# Interface review of an antibody Fv against a nucleoside phosphorylase

The target is the pyrimidine/purine nucleoside phosphorylase of Anaeromyxobacter sp. The binding site spans several strands and nearby loops, mixing aromatic and charged side chains.

Target sequence: MNDRPRPCSNPAMLKHNTYFEGGVQSVGFERNGRRHTVGVVDAGEFHFATDAAERMTVVSGELWAKLPGEAAFRPFASGTVFEVPAKSGFEVKALAPAAYLCEFL

Starting Fv: VH: QVQLVQSGAEVKKPGASVKVSCKASGYTFTSYFINWVRQAPGQGLEWMGDILFARDRPQYDKKFQGRVTMTRDTSISTAYMELSRLRSDDTAVYYCARFGSVMIPSKDNGVWGQGTTVTVSS VL: DIQMTQSPSFLSASVGDRVTITCRASQGISGFLAWYQQKPEKAPKRLIYAAKYLESGVPSRFSGSGSGTEFTLTISSLQPEDFATYYCQQLLSDPSTFGQGTKLEIK

This is the structural model for those sequences.
Amino acid sequence: MNDRPRPCSNPAMLKHNTYFEGGVQSVGFERNGRRHTVGVVDAGEFHFATDAAERMTVVSGELWAKLPGEAAFRPFASGTVFEVPAKSGFEVKALAPAAYLCEFL
Amino acid sequence: QVQLVQSGAEVKKPGASVKVSCKASGYTFTSYFINWVRQAPGQGLEWMGDILFARDRPQYDKKFQGRVTMTRDTSISTAYMELSRLRSDDTAVYYCARFGSVMIPSKDNGVWGQGTTVTVSS
Amino acid sequence: DIQMTQSPSFLSASVGDRVTITCRASQGISGFLAWYQQKPEKAPKRLIYAAKYLESGVPSRFSGSGSGTEFTLTISSLQPEDFATYYCQQLLSDPSTFGQGTKLEIK
């Protein structure tokens, strides 16, 4: 068993991410050199930090998000997109499970 | 099982400060907001502010801005609310709460502390 | 800020009655509303979350409905232990405001 990381020898392996005790779960992948995740936010309230800038596309359901510099949550229905700057964060609320695509920019 | 346990009752004079603690157990403390709500005798519930433990960045209702400080110590899973320059109309029961609109199957959502009575009298 | 207005502020009723309490938000809050029961000297207890879902352990005679700006809490057959003060709370925007309360007393 090799216990050292092998960066170039393990490409394309799907990476499962779990956050907030299972309230948010995603699967990560790379495409055209850009990192992506597809995930689900369960009903609830969550705060996300960003390192890289992120583009969030809601693919099923509805997310309410409070974006940097905004005073209030706004609804984002399926098919809508929002972006969050690098080194920042945003808050999310959902009344029911919702799915998203996140692109790291 | 999620629990919020608050510090004991306090009697203060006008002009003093009070710091109420709220110790959380039974969940990952840093992933959720802790809200502070007060209730003066015979009155309704009044939201004071909240703090997210992952970030030391509280939000306050404007009426308390400048007098309230909400902090947390993640190493002991404890949130604090400090109210300064106390007045007689700050006499109330102070609650910490995890409101959460989270529908995760857990009976621990919507948890409130037992309340801390603060009496401000000269 | 979003103001929450409950109606009525005070209600006198008998055991067995059907009771309805309403809550109006000053702006749309979707379904981000909770209902609480509070008895004297006790912390509030959540009954309903997300406007319509019953909290675990809460009797089925309680129900919630509404979306947007108008919400109701219904007790289908009032029991002696239901005499308390009831609050709605919006959970969409800070400050997370409460209604002024509805005190439900025995007739």

Binder residues are labelled VH or VL, and all others belong to the target; numbering is sequential along each chain. Initially, VH contacts Glu21, Ala43, Glu45, His47 and Ala49, while VL covers Trp64, Lys93 and Leu95.

All structures and binding effects here are computed, and none has been tested experimentally. Each step edits the baseline, the best design so far.

## Step 1

This step puts histidine in place of VH Gln59, tyrosine in place of VL Phe32 and aspartate in place of VL Leu91. The glutamine grazes Lys66 and Glu91, the phenylalanine rests on Trp64, Lys93 and Leu95, and the leucine's backbone hydrogen-bonds to Lys93.

Carrying these edits, the modelled complex appears far less stable than the baseline. No reliable pose emerges; added polarity may suit this largely hydrophobic patch poorly.

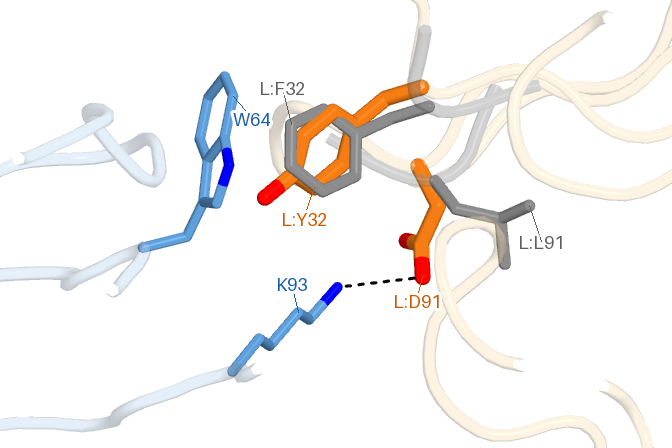
VL Tyr32 and Asp91 (orange) overlay the old side chains (gray) near target Trp64 and Lys93 (blue). The close-ups each come from a single predicted structure, whose polar contacts are dashed; the text goes by what most predictions agree on, which may be fewer bonds.

## Step 2

Glutamine goes in place of VH Leu52, which lies against His47, and serine in place of VH Arg55, which hydrogen-bonds to His47 and touches Ala49.

With both in place, the binder is predicted to roughly match the baseline, which stands. Both positions largely disengage, but the pose shifts and VH Phe33 and VH Phe53 meet His47, perhaps compensating.

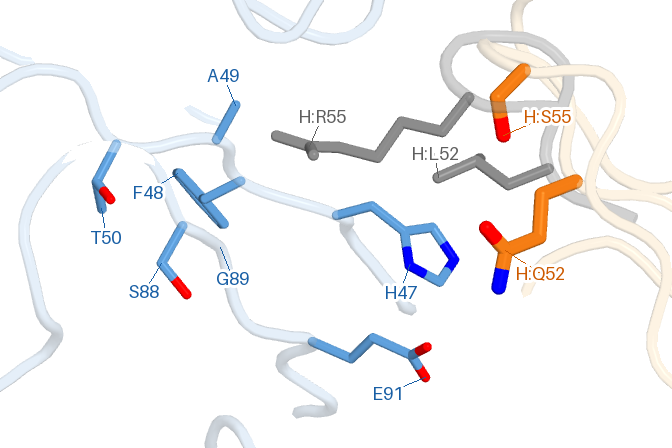
VH Gln52 and Ser55 are shown with target His47, Ala49 and Glu91.

## Step 3

Phenylalanine goes in place of VH Leu52, beside His47, and aspartate in place of VH Ile104, which brushes Phe20, Gly23, Asp42 and Ala43.

Predicted binding after these edits is reduced. The pose is uncertain, though repulsion between the new aspartate and Asp42 is plausible.

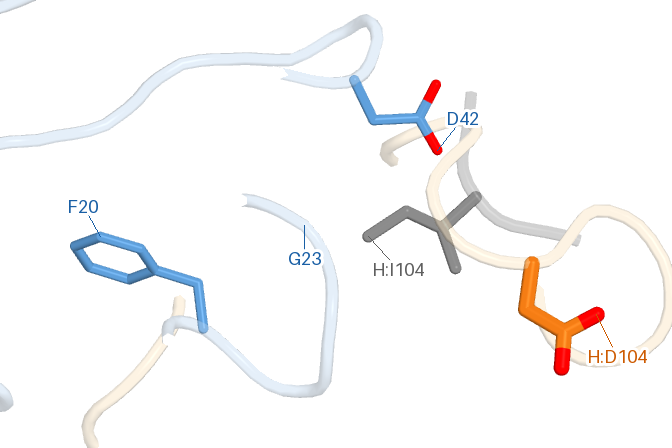
VH Asp104 is shown with target Phe20, Gly23 and Asp42.

## Step 4

Tryptophan goes in place of VH Val102, which skims Gly44 and Glu45, and glutamate in place of VL Ala50, which just reaches Leu95.

Next to the baseline, this variant is predicted to bind far worse. It has no dependable pose, possibly reflecting the indole's bulk or a charge beside nonpolar Leu95.

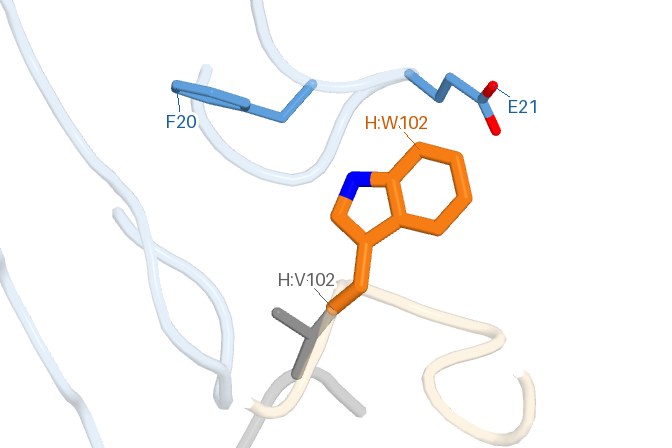
VH Trp102 overlays the old residue, with target Phe20 and Glu21.

## Step 5

Tyrosine goes in place of VH Thr28, a hydrogen-bond partner of Glu21, and tryptophan in place of VL Phe32, which covers Trp64, Lys93 and Leu95.

Under these edits, computed affinity drops sharply. The pose is unresolved; either larger ring may crowd an existing contact.

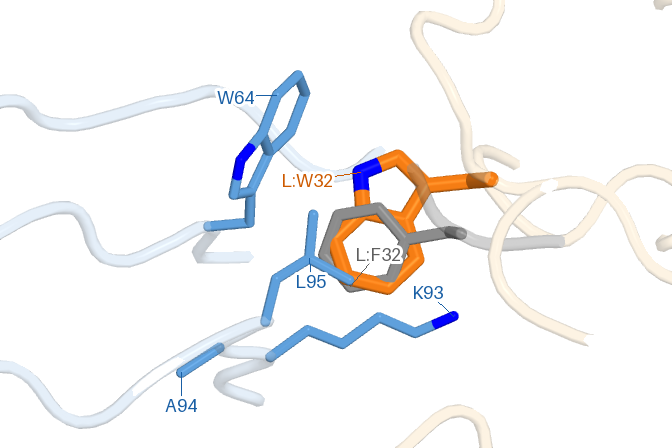
VL Trp32 is shown with target Trp64, Lys93 and Leu95.

## Step 6

This step puts tyrosine in place of VH Phe33, threonine in place of VH Arg55 and serine in place of VH Val102. The phenylalanine leans on Glu45, the arginine contacts His47 and Ala49, and the valine skims Gly44 and Glu45.

After these edits, the binder is expected to bind more loosely. Without a trustworthy pose, contacts cannot explain why.

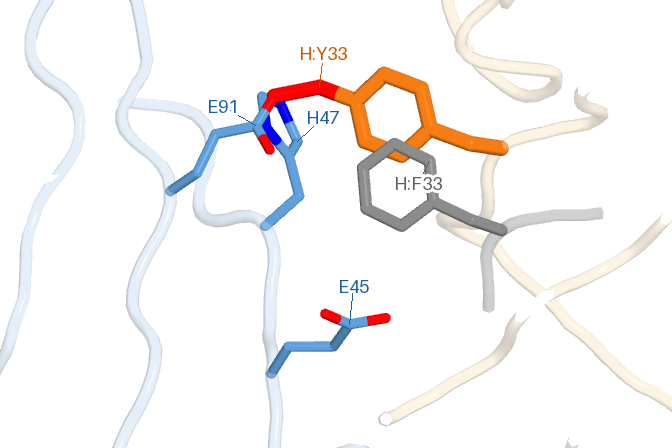
VH Tyr33 is shown with target Glu45, His47 and Glu91.

## Step 7

Arginine goes in place of VH Met103, which rests on Ala43, and serine in place of VH Gly110, which has no lasting target contact.

Carrying both, the modelled complex appears slightly more stable and becomes the baseline. Neither new residue holds the target, so contacts leave the gain unexplained.

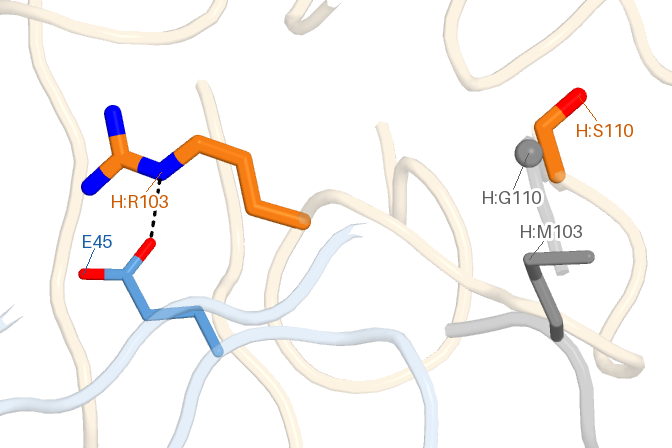
VH Arg103 and Ser110 overlay the old residues, with target Glu45.

## Step 8

This step puts threonine in place of VH Arg55, alanine in place of VH Ser101 and arginine in place of VH Pro105. The old arginine now touches His47 and salt-bridges Glu91, the serine grazes Gly44 and Glu45, and the proline has no steady partner.

With these in place, the binder is predicted to roughly match the baseline, which stays. VH Arg105 hydrogen-bonds to the Glu21 backbone, perhaps offsetting the lost bridge.

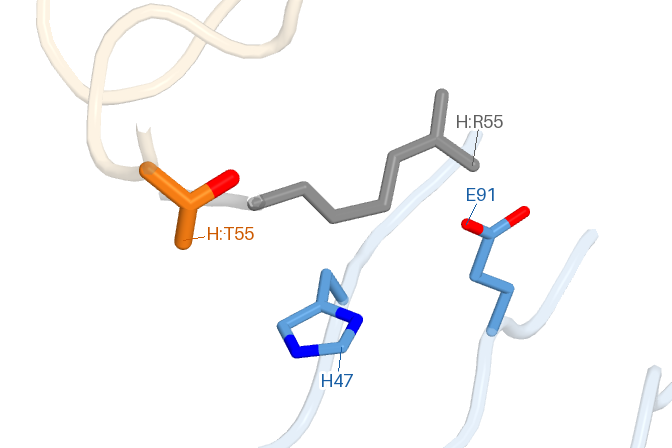
VH Thr55 is shown with target His47 and Glu91.

## Step 9

Serine goes in place of VH Arg55, the partner of His47 and Glu91, and arginine in place of the unengaged VH Pro105.

Predicted binding is essentially unchanged, and neither edit is kept. In a shifted pose, VH Ser55 disengages while VH Arg105 pairs with Glu21, apparently trading one salt bridge for another.

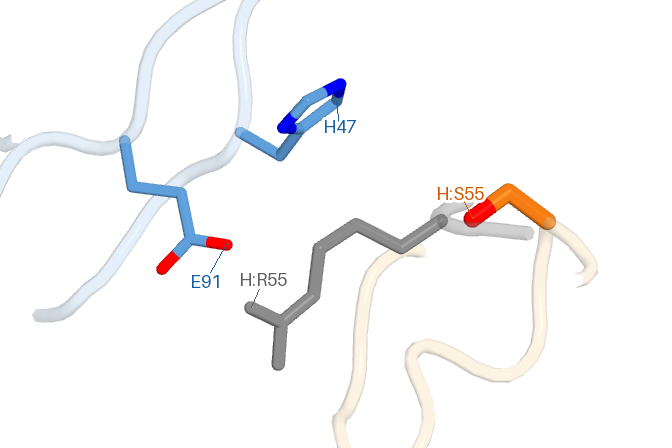
VH Ser55 is shown with target His47 and Glu91.

## Step 10

Phenylalanine goes in place of VH Leu52 and serine in place of VH Ala54; both old residues only brush His47.

Next to the baseline, this variant is predicted to bind slightly better, and replaces it. VH Phe52 lies against Phe20 and His47, while the serine stays peripheral. Aromatic packing is the likelier cause, although the edits are not separated.

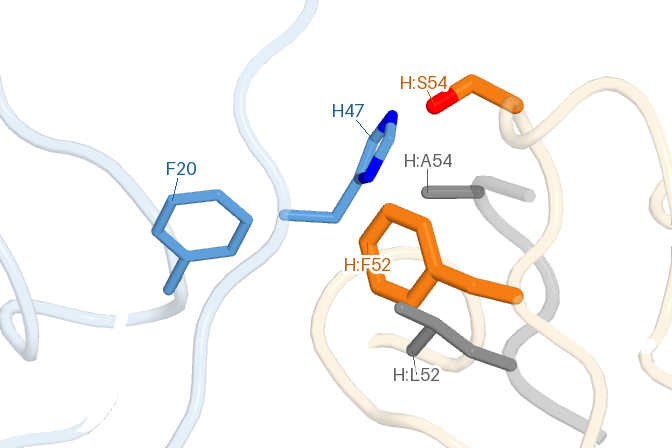
VH Phe52 and Ser54 are shown with target Phe20 and His47.

## Step 11

Arginine goes in place of VH Gln59, which hydrogen-bonds to Lys66.

Under this edit, computed affinity holds about steady, and the glutamine stays. The arginine forms salt bridges with Glu45 and Glu91, but desolvation and the lost Lys66 bond may cancel their benefit.

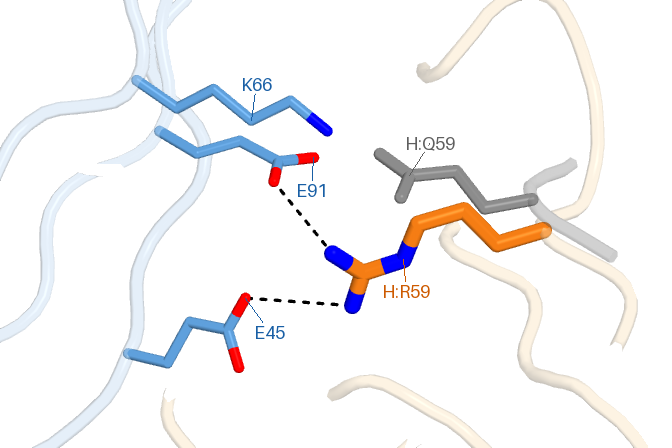
VH Arg59 is shown with target Glu45, Lys66 and Glu91.

## Step 12

Leucine goes in place of VH Ser101, which lightly touches Ala43, Gly44 and Glu45.

After this edit, the binder is expected to bind tighter and becomes the baseline. The leucine settles on Gly44, whose lack of a side chain probably leaves room for nonpolar bulk. Elsewhere, VL Leu92 reaches Phe73, and a close like-charge approach between VH Asp50 and Glu45 disappears.

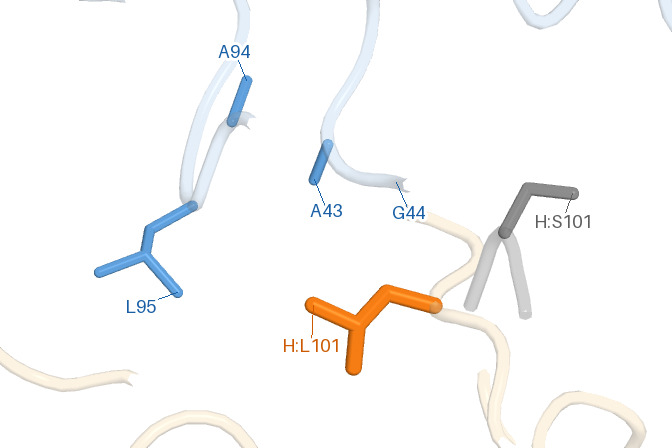
VH Leu101 overlays the old serine, with target Ala43, Gly44 and Leu95.

## Step 13

This step puts threonine in place of VH Arg55, tyrosine in place of VH Arg57 and asparagine in place of VL Ser93. VH Arg55 touches His47 and salt-bridges Glu91, VH Arg57 has no steady partner, and the serine grazes Lys93.

Carrying all three, the modelled complex appears more stable and becomes the baseline. The threonine and tyrosine both meet His47, while the asparagine touches Ala72 and hydrogen-bonds to the Phe73 backbone. Together these may outweigh the lost bridge and lost Glu21 contacts.

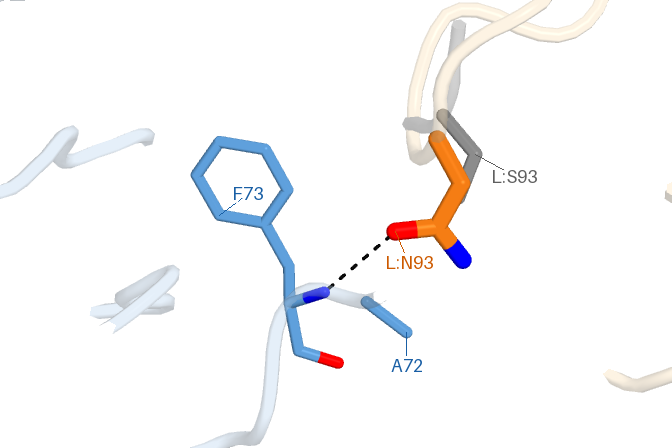
VL Asn93 is shown with target Ala72 and Phe73.

## Step 14

Histidine goes in place of VH Leu101, now against Gly44, Glu45 and Lys93, and aspartate in place of VL Asn93, which holds Ala72 and Phe73.

With both in place, the binder is predicted to underperform the baseline. The aspartate keeps the asparagine's contacts, and the histidine hydrogen-bonds to the Glu45 backbone and touches Phe46. Lost leucine packing, the added charge or the return of VH Asp50 toward Glu45 could be responsible.

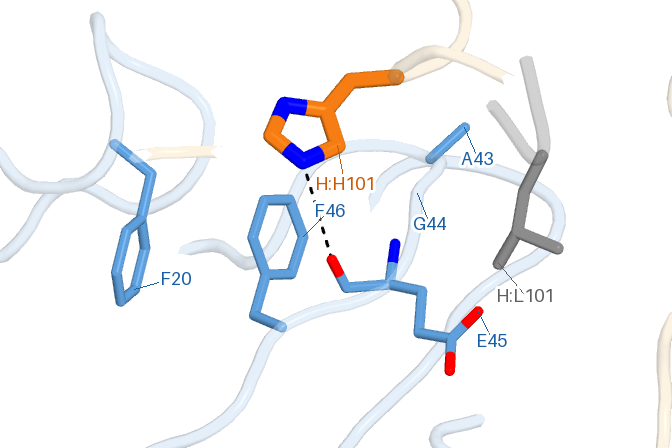
VH His101 overlays the old leucine, with target Gly44, Glu45 and Phe46.

## Step 15

Arginine goes in place of the unengaged VH Tyr27, and tryptophan in place of VL Ser30, which touches Trp64.

Predicted binding is about unchanged, so the baseline stands. The arginine finds no partner; the tryptophan keeps Trp64 and adds Pro75. VL Leu92 leaves Phe73, possibly evening the balance.

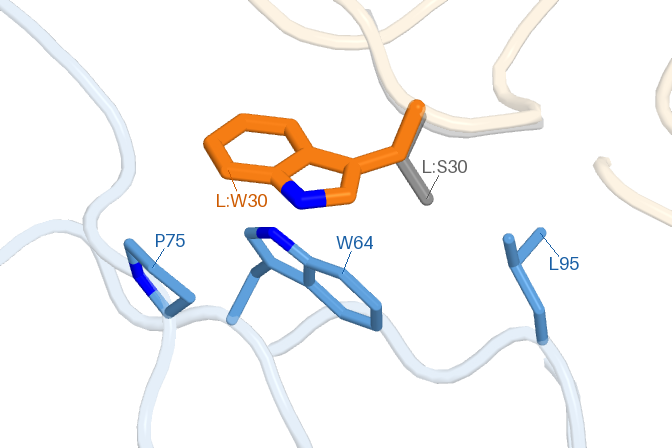
VL Trp30 is shown with target Trp64, Pro75 and Leu95.

## Step 16

This step puts serine in place of VH Val102, valine in place of VL Ile29 and tyrosine in place of VL Ser96. Only VH Val102 has a steady contact, with Ala43.

Next to the baseline, this variant is predicted to bind about equally well and is not kept. VL Tyr96 hydrogen-bonds to Lys93, but VH Leu101 loses Glu45 and Lys93, suggesting an even exchange.

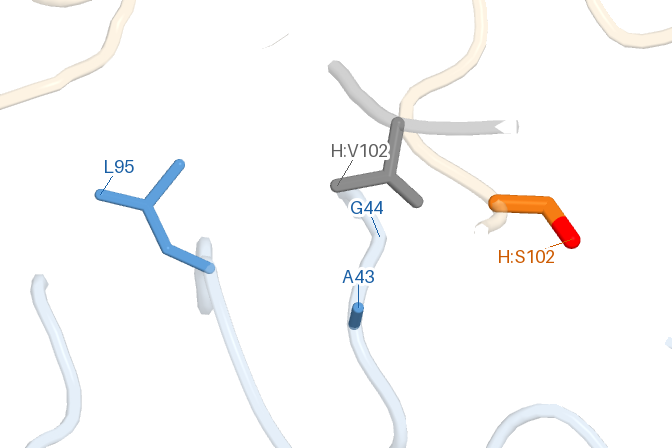
VH Ser102 is shown with target Ala43, Gly44 and Leu95.

## Step 17

Tyrosine goes in place of VL Gly31, which grazes Leu95, and aspartate in place of VL Phe32, the ring against Trp64, Lys93 and Leu95.

Under these edits, computed affinity falls steeply, and no reliable pose remains. A carboxylate probably cannot replace the ring's packing, and the tyrosine may add crowding.

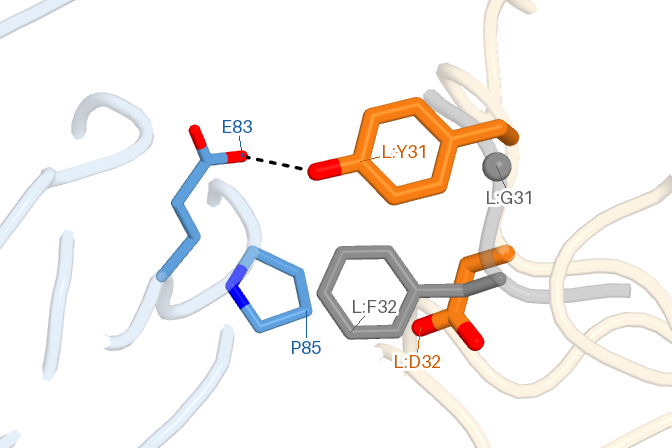
VL Tyr31 and Asp32 overlay the old residues, with target Glu83 and Pro85.

## Step 18

This step puts tyrosine in place of VH Phe33, arginine in place of VH Lys107 and asparagine in place of VH Asp108. The phenylalanine touches Glu45, the lysine touches Glu21, and the aspartate lacks a steady partner.

After these edits, the binder is expected to bind much as before, leaving the baseline unchanged. The arginine salt-bridges Asp42 and the tyrosine hydrogen-bonds to Glu91, but VH Phe52 loses His47, perhaps cancelling the gains.

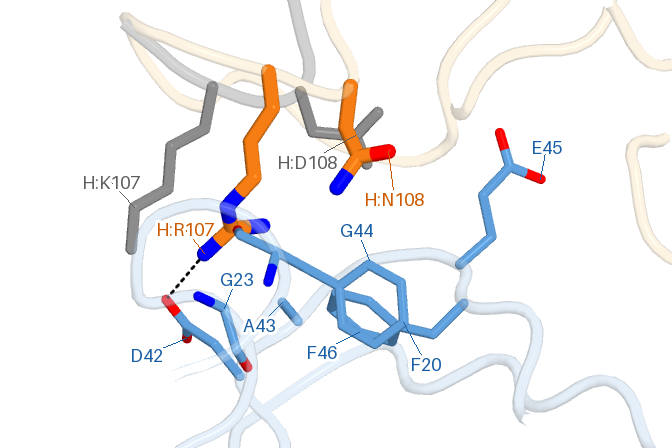
VH Arg107 and Asn108 are shown with target Phe20, Asp42 and Phe46.

## Step 19

Serine goes in place of VH Val102, which rests on Ala43, and arginine in place of VH Lys107, which lies against Glu21.

Carrying both, the modelled complex appears more stable and becomes the baseline. The arginine lies along Glu21 and Gly23, salt-bridges Asp42 and hydrogen-bonds to the Ala43 backbone, while the serine only grazes Ala43. The guanidinium plausibly suits this acidic corner, but neither edit brings a gain in its earlier combinations, so context seems to matter.

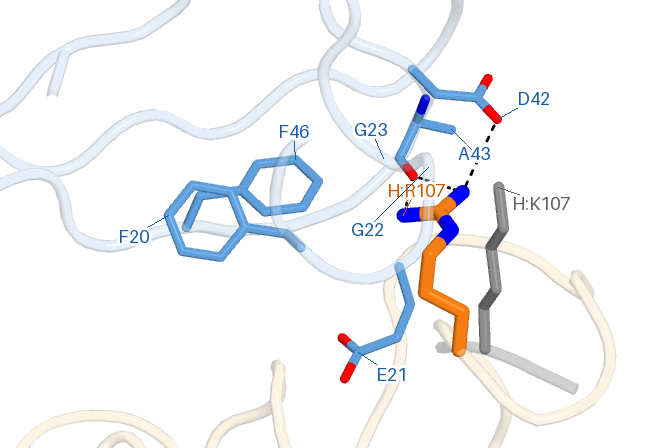
VH Arg107 is shown with target Glu21, Gly23, Asp42 and Ala43.

## The resulting design

The step 19 design is the best overall and is predicted to bind far better than the start, with a confidently modelled interface. It carries Phe52, Ser54, Thr55, Tyr57, Leu101, Ser102, Arg103, Arg107 and Ser110 in VH, and Asn93 in VL.

Final Fv: VH: QVQLVQSGAEVKKPGASVKVSCKASGYTFTSYFINWVRQAPGQGLEWMGDIFFSTDYPQYDKKFQGRVTMTRDTSISTAYMELSRLRSDDTAVYYCARFGLSRIPSRDNSVWGQGTTVTVSS VL: DIQMTQSPSFLSASVGDRVTITCRASQGISGFLAWYQQKPEKAPKRLIYAAKYLESGVPSRFSGSGSGTEFTLTISSLQPEDFATYYCQQLLNDPSTFGQGTKLEIK

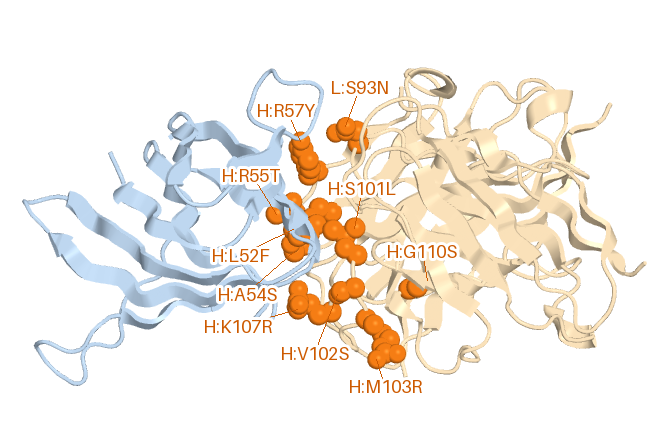
The final complex shows the target in pale blue, the binder in pale orange and the changed side chains as orange spheres.

## What the predictions favor

In VH, the predictions favor aromatics at positions 52 and 57 around His47, phenylalanine at 33 against Glu45, leucine at 101 over Gly44, and arginine at 107 toward Asp42, accompanied by serine at 102. Only the leucine's gain is isolated by a single edit. VH Thr30 and VH Ser31 supply hydrogen bonds to Glu21, and neutral VH Gln59 suffices between Lys66 and Glu91.

In VL, they favor phenylalanine at 32 on Trp64, Lys93 and Leu95, backbone hydrogen bonds from positions 91 and 92 to Lys93, and asparagine at 93 reaching the Phe73 backbone.

Every variant replacing VL Phe32 fares far worse, although each carries other edits. The same caveat applies to tryptophan at VH 102 and to new acidic residues at VH 104 and VL 50, 91 and 93, which appear only in variants predicted to bind more weakly. Extra salt bridges or larger rings alone promise little: the predictions tend to favor new contacts that preserve the packing around His47, Gly44 and Trp64.